# Side-chain changes in a nanobody designed against an Anaerobacillus protein

The target was the FeS cluster biogenesis domain-containing protein from Anaerobacillus, possibly a single domain of it.

Target sequence: MEILFTEAAHNYINEYLKCEGALLLFYDTDGCGCAVNGVPVLFITSQKDVEMLEQIKTNGIPIYMYKKHTVFFDDQLNIDYVNGRLKLFSKNQVFVHKMAFKKLENHE

Starting nanobody, numbered sequentially rather than by an antibody scheme: DVQLVESGGGLVQPGGSLRLSCAASESLSSIYIVAWYRQGPGEQRELVAVIILKGFRDYADSVKGRFTISRDNAKNMVYLLMSNLRPEDTAVYYCNRNGGNPWGQGTQVTVSS

This is the structural model for those sequences.
């Protein structure tokens, strides 16, 4: 499995990624009352929170995932920044048009 | 380092319920991700449930609809409410931050008639 950022997405995420920040792509199965399947959410969290998780190959910042979540996606994904939000898609489908982006490091 | 200590296990009949507790030695406000794992006899440790903050959750397919993970930062506690228990839920249950060392002693859950 591989995830590719567009330049726009990479620049946007880097504005929020602090020293030692890490990206977690999480499949939230309890966050949407209208869907039987989960909803992808992108988190910025600490390296310690993700260091034992599956590291996904990217063309930039590493993304971490729970291994069980990788089966819900395709072998190659793209993240783009469109209309002020992140979009997660593959050549076959769009998984989320406006992906939630949560910055856990901002808790002080 | 924050230590996580499991409790609340026991012997229960099939169809029964238990609530497991995960007590943090320090504030949970800086620990955003907590998960429950379990290890049955002769099995590898598996992820059971994960919670990020208070509202983002996922579960193993085998427990979805029967188990609920929650957290109470004021009490420095994470809970696993287990309902409609089955013999295959028998395992040592662990709470952990990132799926790596150190692991606690765990709490034994046994589902048997």
């Amino acid at each position: 499995m591989e995830i590719l950022f567009t330049e726009a997405a990479h620049n946007y995420i880097n504005e929020y990624l602090k020293c030692e920040g890490a990206l977690l792509l999480f499949y939230d199965t309890d966050g949407c009352g209208c869907a039987v399947n989960g909803v992808p959410v992108l988190f910025i969290t600490s390296q310690k929170d993700v260091e034992m998780l599956e590291q996904i190959k990217t063309n930039g910042i590493p993304i971490y995932m729970y291994k069980k979540h990788t089966v819900f996606f395709d072998d190659q994904l793209n993240i783009d920044y469109v209309n002020g939000r992140l979009k997660l898609f593959s050549k076959n489908q769009v998984f989320v048009h406006k992906m939630a982006f949560k910055k856990l490091e901002n808790h002080e | 380092d924050v230590q996580l200590v499991e409790s609340g296990g026991g012997l229960v009949q099939p169809g029964g319920s238990l609530r497991l507790s995960c007590a943090a030695s320090e504030s949970l406000s800086s620990i955003y991700i907590v998960a429950w794992y379990r290890q049955g006899p002769g099995e590898q440790r598996e992820l059971v449930a994960v919670i990020i903050l208070k509202g983002f959750r996922d579960y193993a397919d085998s427990v979805k609809g029967r188990f609920t993970i929650s957290r109470d930062n004021a009490k420095n506690m994470v809970y696993l409410l287990m309902s409609n228990l089955r013999p295959e839920d028998t395992a040592v249950y662990y709470c952990n931050r990132n799926g790596g060392n150190p692991w606690g002693q765990g709490t034994q859950v046994t589902v048997s008639s």

All structures and binding effects described here were computed, and none were measured.

## 1. Tyr32→Thr

In the binder's CDR1, Tyr32 rested against target Leu104 and hydrogen-bonded to its backbone. Threonine left predicted binding about the same, so the starting design remained the running best.

Thr32 kept the packing and exchanged the bond to Leu104 for bonds to target Asn106. The aromatic ring therefore seemed dispensable.

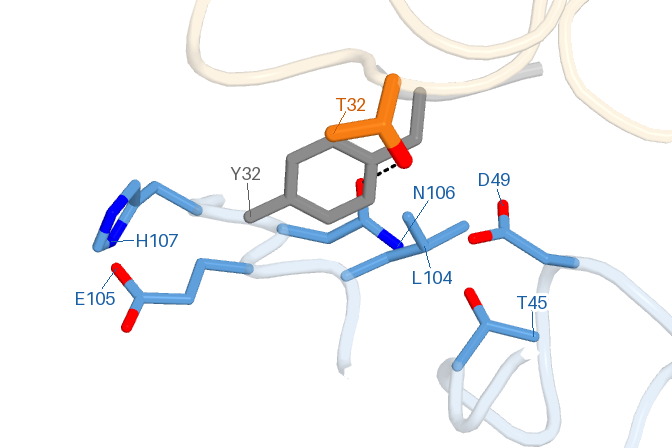
Tyr32→Thr near target Leu104 and Asn106, with the old side chain gray, the new one orange and target residues blue. Only one of the repeated predictions is pictured each time, with dashes for its possible hydrogen bonds; the description keeps to bonds found in a majority of the models.

## 2. Ile33→Pro

The next CDR1 residue, Ile33, lay against target Asp49. Proline brought a large predicted loss and was not kept.

The mutant could not be placed reliably on the target. Proline restricts the backbone and lacks an amide hydrogen, so it may have distorted the end of the loop.

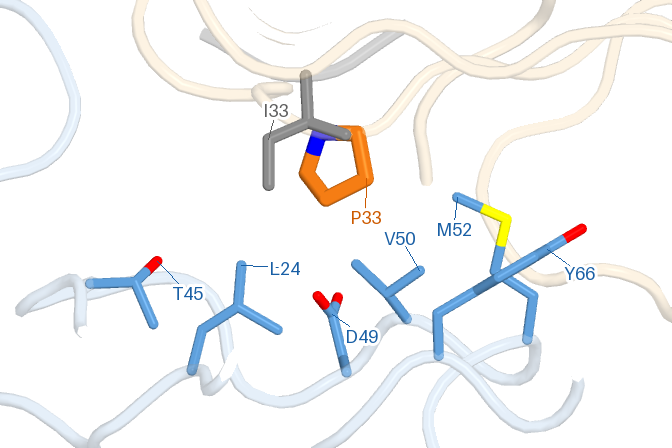
Ile33→Pro with target Thr45 and Asp49.

## 3. Phe56→Lys

Phe56, in CDR2, covered a patch of the target's strands formed by Phe26, Asp28, Val41, Phe43 and Lys102. Lysine was predicted to impair binding severely and was rejected.

No dependable binding arrangement emerged. A flexible, charged chain was probably a poor substitute for a flat ring on this largely nonpolar surface, even with target Asp28 nearby.

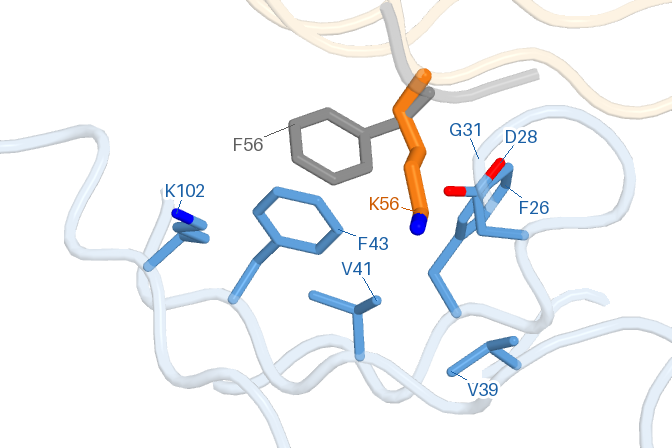
Phe56→Lys overlaid on the earlier pose, with target Phe26, Asp28, Phe43 and Lys102.

## 4. Ser29→Gly and Gly99→Phe

Ser29 in CDR1 had no lasting contact with the target, while Gly99 in CDR3 only grazed target Met52. Together the changes gave a large predicted loss, and neither was retained.

Phe99 leaned on target Asp49, the binder shifted, and its Arg97 lost a salt bridge to that aspartate. Gly29 still made no steady contact. The new ring may have displaced an ion pair, although a more flexible CDR1 could also have contributed.

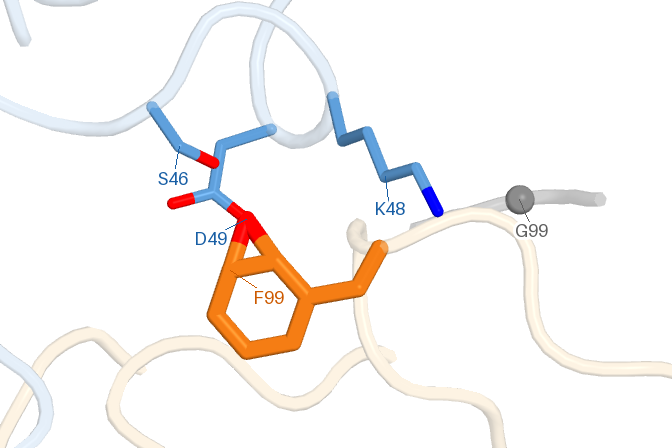
Gly99→Phe near target Lys48 and Asp49, with the old binder overlaid on the new pose.

## 5. Asp58→Tyr

Asp58 in CDR2 touched target Phe26, hydrogen-bonded to Thr29 and His69, and formed a salt bridge with Lys68. The predicted loss with tyrosine was large, leaving the running best unchanged.

The mutant's position on the target was uncertain. Tyrosine could not supply the charge that paired with target Lys68, and was probably too long to reproduce the hydrogen bonds.

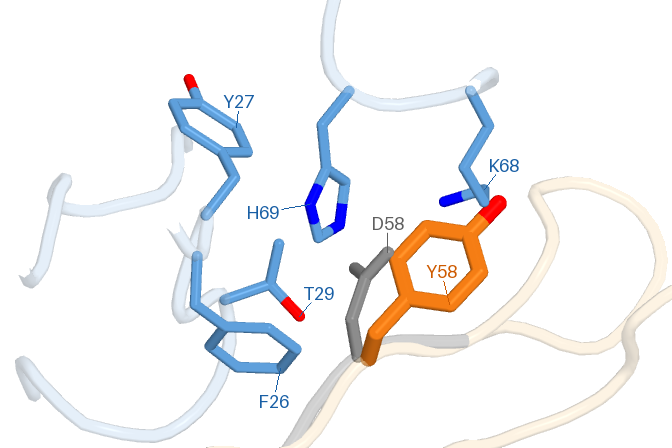
Asp58→Tyr overlaid on the earlier pose, with target Thr29, Lys68 and His69.

## 6. Phe56→Thr and Gly99→Val

This mutant altered both the CDR2 ring lying over target Phe26, Val41 and Phe43 and the CDR3 glycine beside target Met52. It was predicted to impair binding greatly and was discarded.

Thr56 reached only target Phe26, and the backbone of binder Arg57 lost its hydrogen bonds to target Asp28 and Thr29. Val99 met target Lys48, and binder Tyr37 and Asn98 gained contacts with target Met52. These additions apparently could not offset a loosened CDR2, though the two changes could not be judged separately.

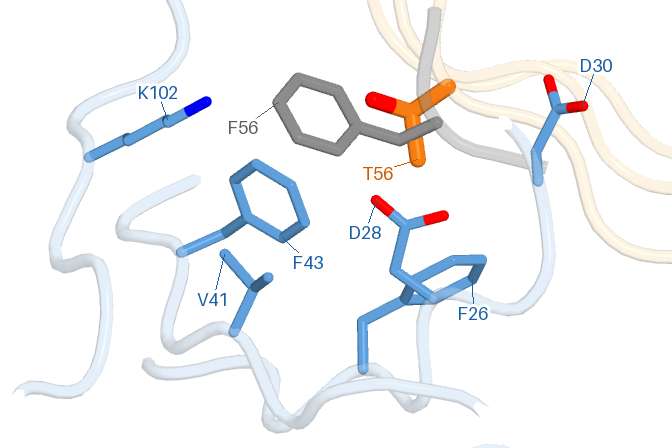
Phe56→Thr with target Phe26, Asp28, Val41 and Phe43.

## 7. Gly100→Glu

Gly100 in CDR3 made only glancing contact with target Met52. Glutamate caused a large predicted loss and was dropped.

The prediction settled on no clear complex, and the old contact was too slight to explain why. Repulsion from target Glu51, or a loop shape that required glycine, might have been responsible.

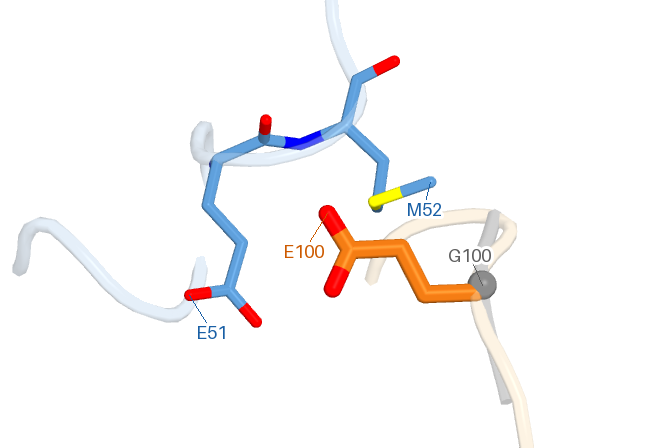
Gly100→Glu overlaid on the earlier pose, with target Glu51 and Met52.

## 8. Tyr32→Trp

Here the CDR1 tyrosine that packed against and hydrogen-bonded to target Leu104 became a larger aromatic residue. The result was a predicted loss, so tyrosine stayed.

Trp32 spread across target Leu104, Glu105 and Asn106 without the hydrogen bond. Elsewhere, binder Lys64 approached the similarly charged target Lys68. Since threonine had been tolerated, the likely lesson was that this site did not reward extra bulk.

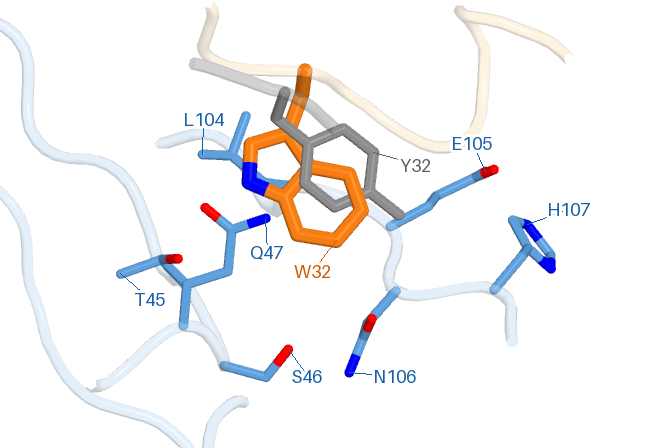
Tyr32→Trp with target Leu104, Glu105 and Asn106.

## 9. Ser29→Gly and Ile52→Phe

Ser29 in CDR1 had no steady partner, whereas Ile52 in CDR2 sat against target Phe26 and Phe43. This pair was predicted to impair binding heavily and was not carried forward.

No convincing pose was found. A rigid ring may have crowded the target's phenylalanines, but the glycine was never tested alone and could have shared the responsibility.

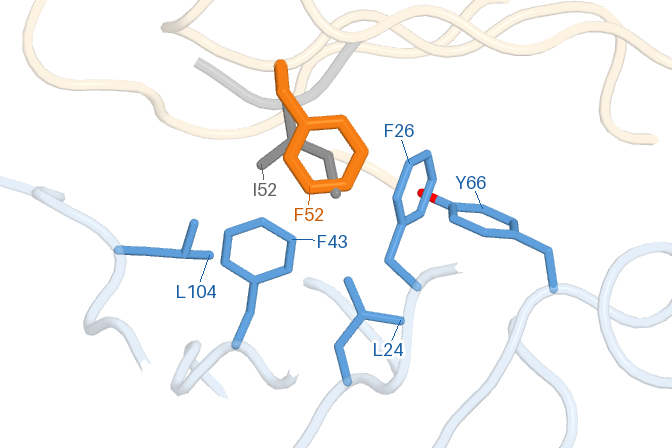
Ile52→Phe with target Phe26, Phe43 and Leu104.

## 10. Asn98→Trp

Asn98 in CDR3 hydrogen-bonded to the backbone of target Lys48 and touched Asp49. With tryptophan came a large predicted loss, and the starting design stood.

The mutant lacked a well-defined placement. A compact amide can bond to exposed backbone at close range, a fit that the broad indole ring probably could not reproduce.

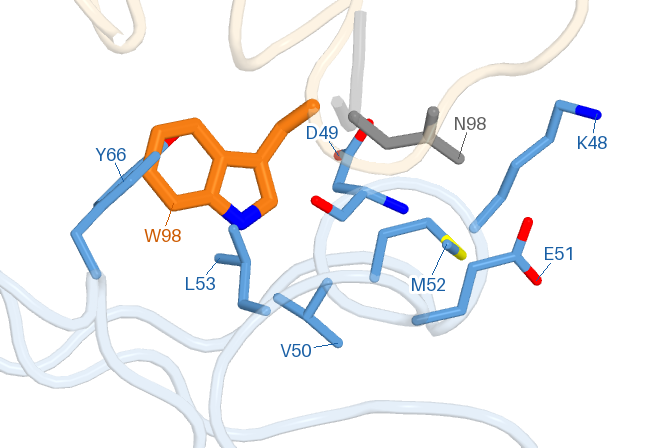
Asn98→Trp overlaid on the earlier pose, with target Lys48, Asp49 and Glu51.

## 11. Val50→Met and Ile52→Leu

In CDR2, Val50 contacted target Phe26 and Tyr66, and Ile52 contacted target Phe26 and Phe43. Replacing both produced a large predicted loss, so both original residues were kept.

The complex could no longer be modelled with confidence. The replacements were hydrophobic but lacked branching at the β-carbon, suggesting that shape mattered at one or both positions.

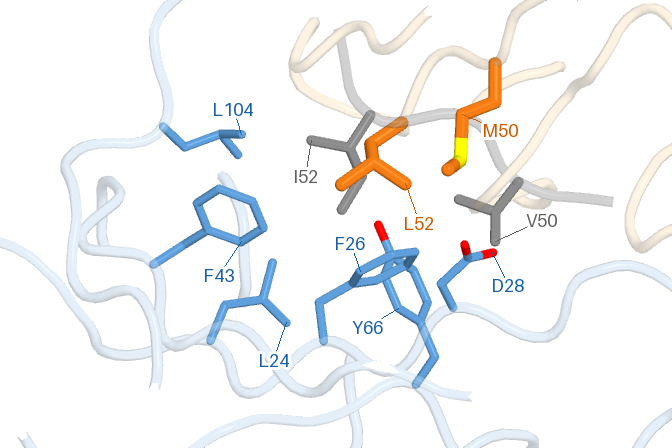
Val50→Met and Ile52→Leu with target Phe26, Phe43 and Tyr66.

## 12. Gly99→Asp

The CDR3 glycine that brushed target Met52 was now changed on its own. Aspartate was predicted to impair binding sharply and was set aside.

No reliable pose resulted. The carboxylate may have been repelled by target Asp49 and Glu51. The mutants carrying phenylalanine or valine here had also fared badly, so the loop may simply have needed glycine's small size or flexibility.

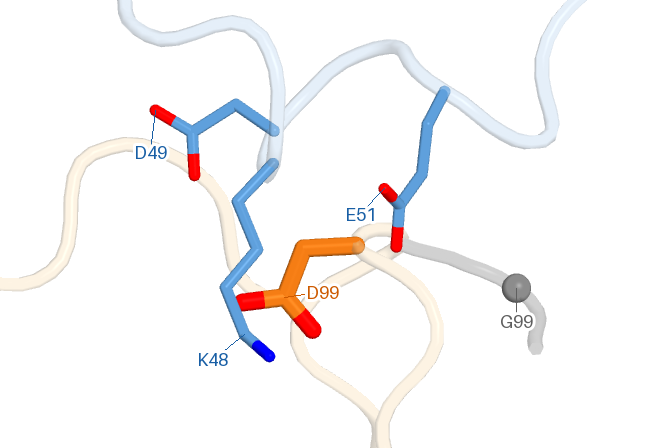
Gly99→Asp overlaid on the earlier pose, with target Lys48, Asp49 and Glu51.

## 13. Gly55→Tyr

Gly55 in CDR2 skimmed target Asp28, Asp30 and Gly31. Tyrosine led to a large predicted loss and was rejected.

The binder's placement became doubtful, which those faint contacts did not explain. Glycine often permits tight turns, and this one may have helped position the neighboring Phe56.

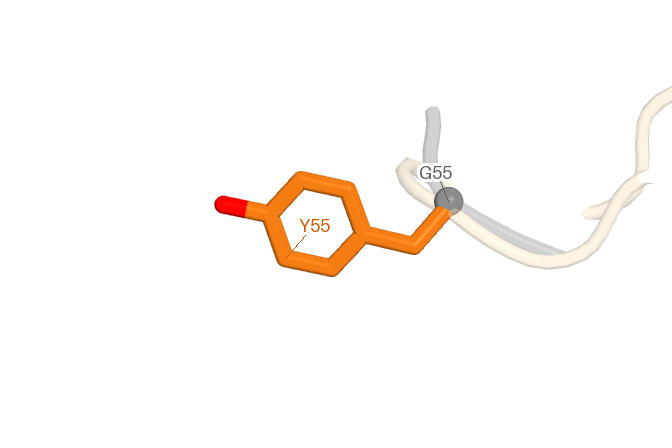
Gly55→Tyr overlaid on the earlier pose, with no target residue close enough to be drawn.

## 14. Val50→Ile

Val50 in CDR2, lying against target Phe26 and Tyr66, was lengthened by one carbon. Predicted binding was essentially unchanged, and the running best kept valine.

Ile50 touched the same rings. Binder Ile52 gained contact with target Leu104, while binder Arg57 lost a backbone hydrogen bond to target Thr29. The site apparently accepted a slightly larger β-branched residue without benefiting from it.

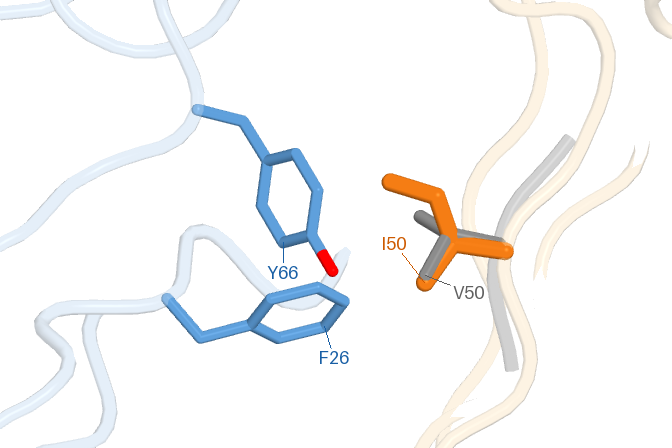
Val50→Ile with target Phe26 and Tyr66.

## 15. Ile33→Met and Asn98→Gln

Ile33 in CDR1 and Asn98 in CDR3 both touched target Asp49, and the asparagine also bonded to the backbone of target Lys48. The combination was predicted to impair binding and was not adopted.

The binder took up a different pose, with Met33 against target Leu104 and Gln98 hydrogen-bonded to target Thr45 and touching Glu105. One or both longer side chains probably fitted the original site less well, despite their similar chemistry.

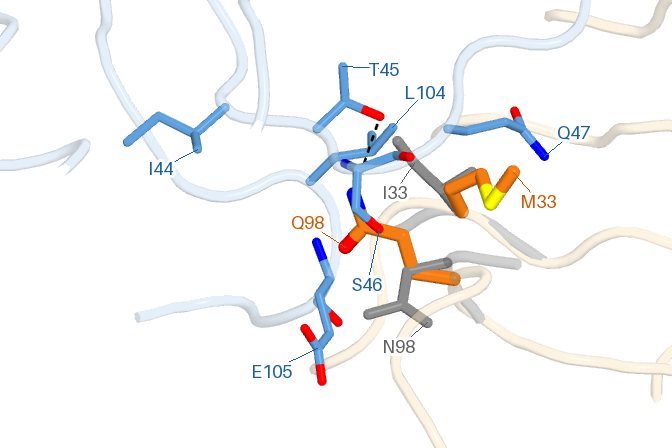
Ile33→Met and Asn98→Gln near target Thr45, Leu104 and Glu105, with the old binder overlaid on the new pose.

## 16. Val34→Leu and Leu53→Ile

Val34 in CDR1 had no consistent target contact, and Leu53 in CDR2 rested on target Leu104. These changes gave a predicted gain, and the mutant became the running best.

Ile53 kept its contact with target Leu104 and also reached His107, while binder Ile52 extended its packing to target Leu104. That last contact had also appeared in mutants that did not improve, so it was hardly a sufficient explanation. Leu34 made no steady contact but might have adjusted the packing beneath the loops. Neither change could be credited alone.

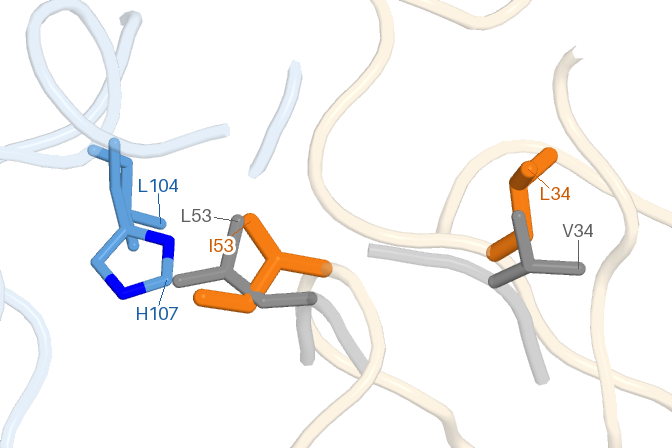
Val34→Leu and Leu53→Ile with target Leu104 and His107.

## 17. Tyr32→Val

In the new running best, Tyr32 in CDR1 lay against target Leu104 and Glu105. Valine was predicted to improve binding, and this mutant took over as the running best.

Val32 kept both contacts, and the backbones of binder Leu28, Ser29 and Ile31 gained hydrogen bonds to target Asn106. Binder Ile53 lost contact with target His107. A compact side chain probably let CDR1 settle closer to the target, consistent with the predicted loss for tryptophan. Similarly sized threonine had brought no gain, perhaps because it was polar or because it was tried without Leu34 and Ile53.

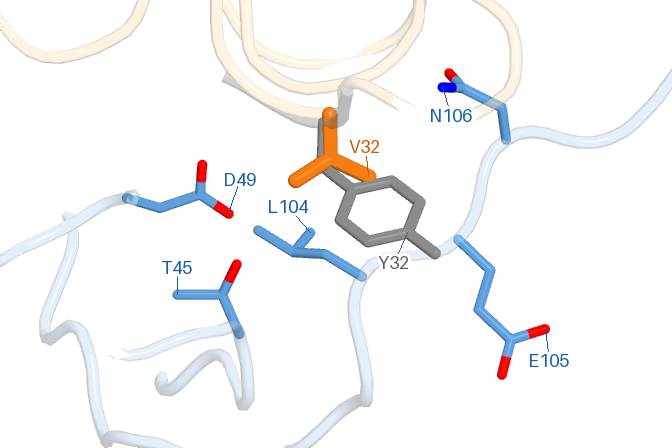
Tyr32→Val with target Leu104, Glu105 and Asn106.

## 18. Val32→Tyr and Asn98→Leu

Val32 in CDR1 contacted target Leu104 and Glu105, while Asn98 in CDR3 now hydrogen-bonded to target Glu51 as well as the backbone of Lys48. A large predicted loss followed the two changes, and the running best was retained.

The mutant had no trustworthy pose. Restoring tyrosine alone would have recreated mutant 16, which did have one, so the collapse pointed to Leu98. Leucine resembles asparagine in size, but its side chain cannot form hydrogen bonds.

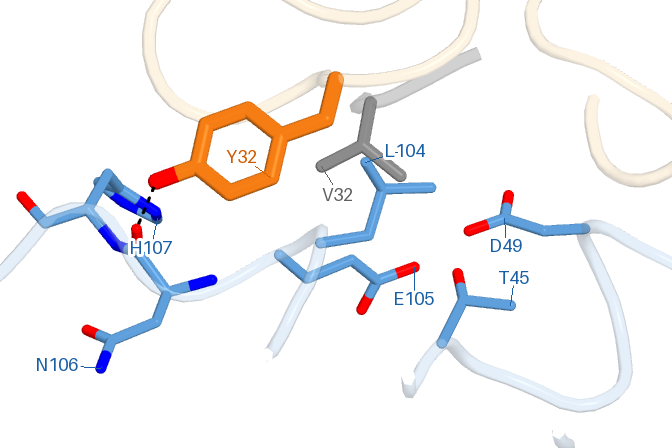
Val32→Tyr with target Leu104, Glu105 and Asn106.

## 19. Ile52→Thr

Ile52 in CDR2 nestled among target Phe26, Phe43 and Leu104. Threonine was predicted to impair binding severely, so isoleucine remained.

No clear binding mode was recovered. Threonine preserved the β-branch but probably underfilled the site and put a hydroxyl in nonpolar surroundings. Together with the phenylalanine and leucine mutants, this suggested a need for both hydrophobicity and a particular shape.

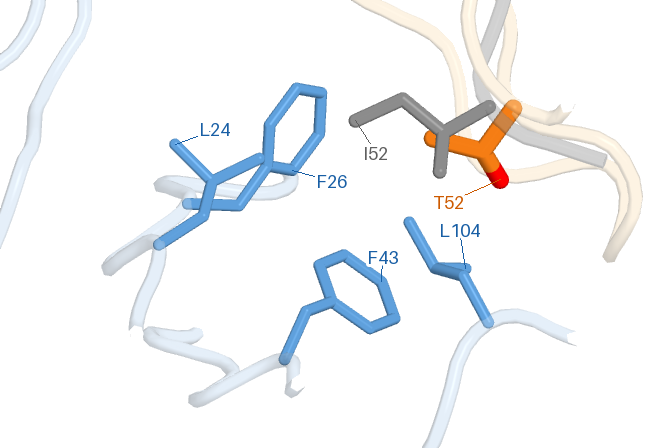
Ile52→Thr with target Phe26, Phe43 and Leu104.

## The best design

Mutant 17 was the best overall, carrying Tyr32→Val, Val34→Leu and Leu53→Ile. It showed a predicted gain over the starting design, with a moderately confident modelled interface.

Final sequence: DVQLVESGGGLVQPGGSLRLSCAASESLSSIVILAWYRQGPGEQRELVAVIIIKGFRDYADSVKGRFTISRDNAKNMVYLLMSNLRPEDTAVYYCNRNGGNPWGQGTQVTVSS

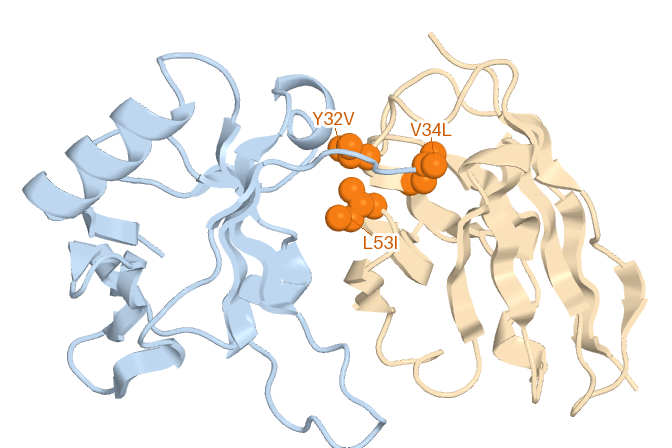
The final complex, with the target pale blue, the binder pale orange and the side chains that differ from the start as orange spheres.

## What the predictions favor against this target

The predictions favored a closely fitted CDR2 over the target's nonpolar patch of Phe26, Phe43, Tyr66 and Leu104. This meant valine or isoleucine at binder position 50, isoleucine at 52 and phenylalanine at 56. Ile53 was favored together with Leu34.

Polar residues held the edges. Binder Asp58 paired with target Lys68 and bonded to Thr29 and His69, while a short amide at binder position 98 suited target Glu51 and the backbone of Lys48. Binder Arg57 and Arg97, never varied, formed salt bridges with target Asp30 and Asp49, respectively. In CDR1, the predictions favored keeping Ile33 and placing a small nonpolar residue at 32, which appeared to let the loop backbone reach target Asn106.

The predictions argued against polar replacements at binder positions 52 and 56, proline at 33, tryptophan at 32, and aromatic or nonpolar replacements at 58 and 98. They also favored leaving binder Gly55, Gly99 and Gly100 alone: although these hardly touched the target, every mutant that replaced one showed a large predicted loss.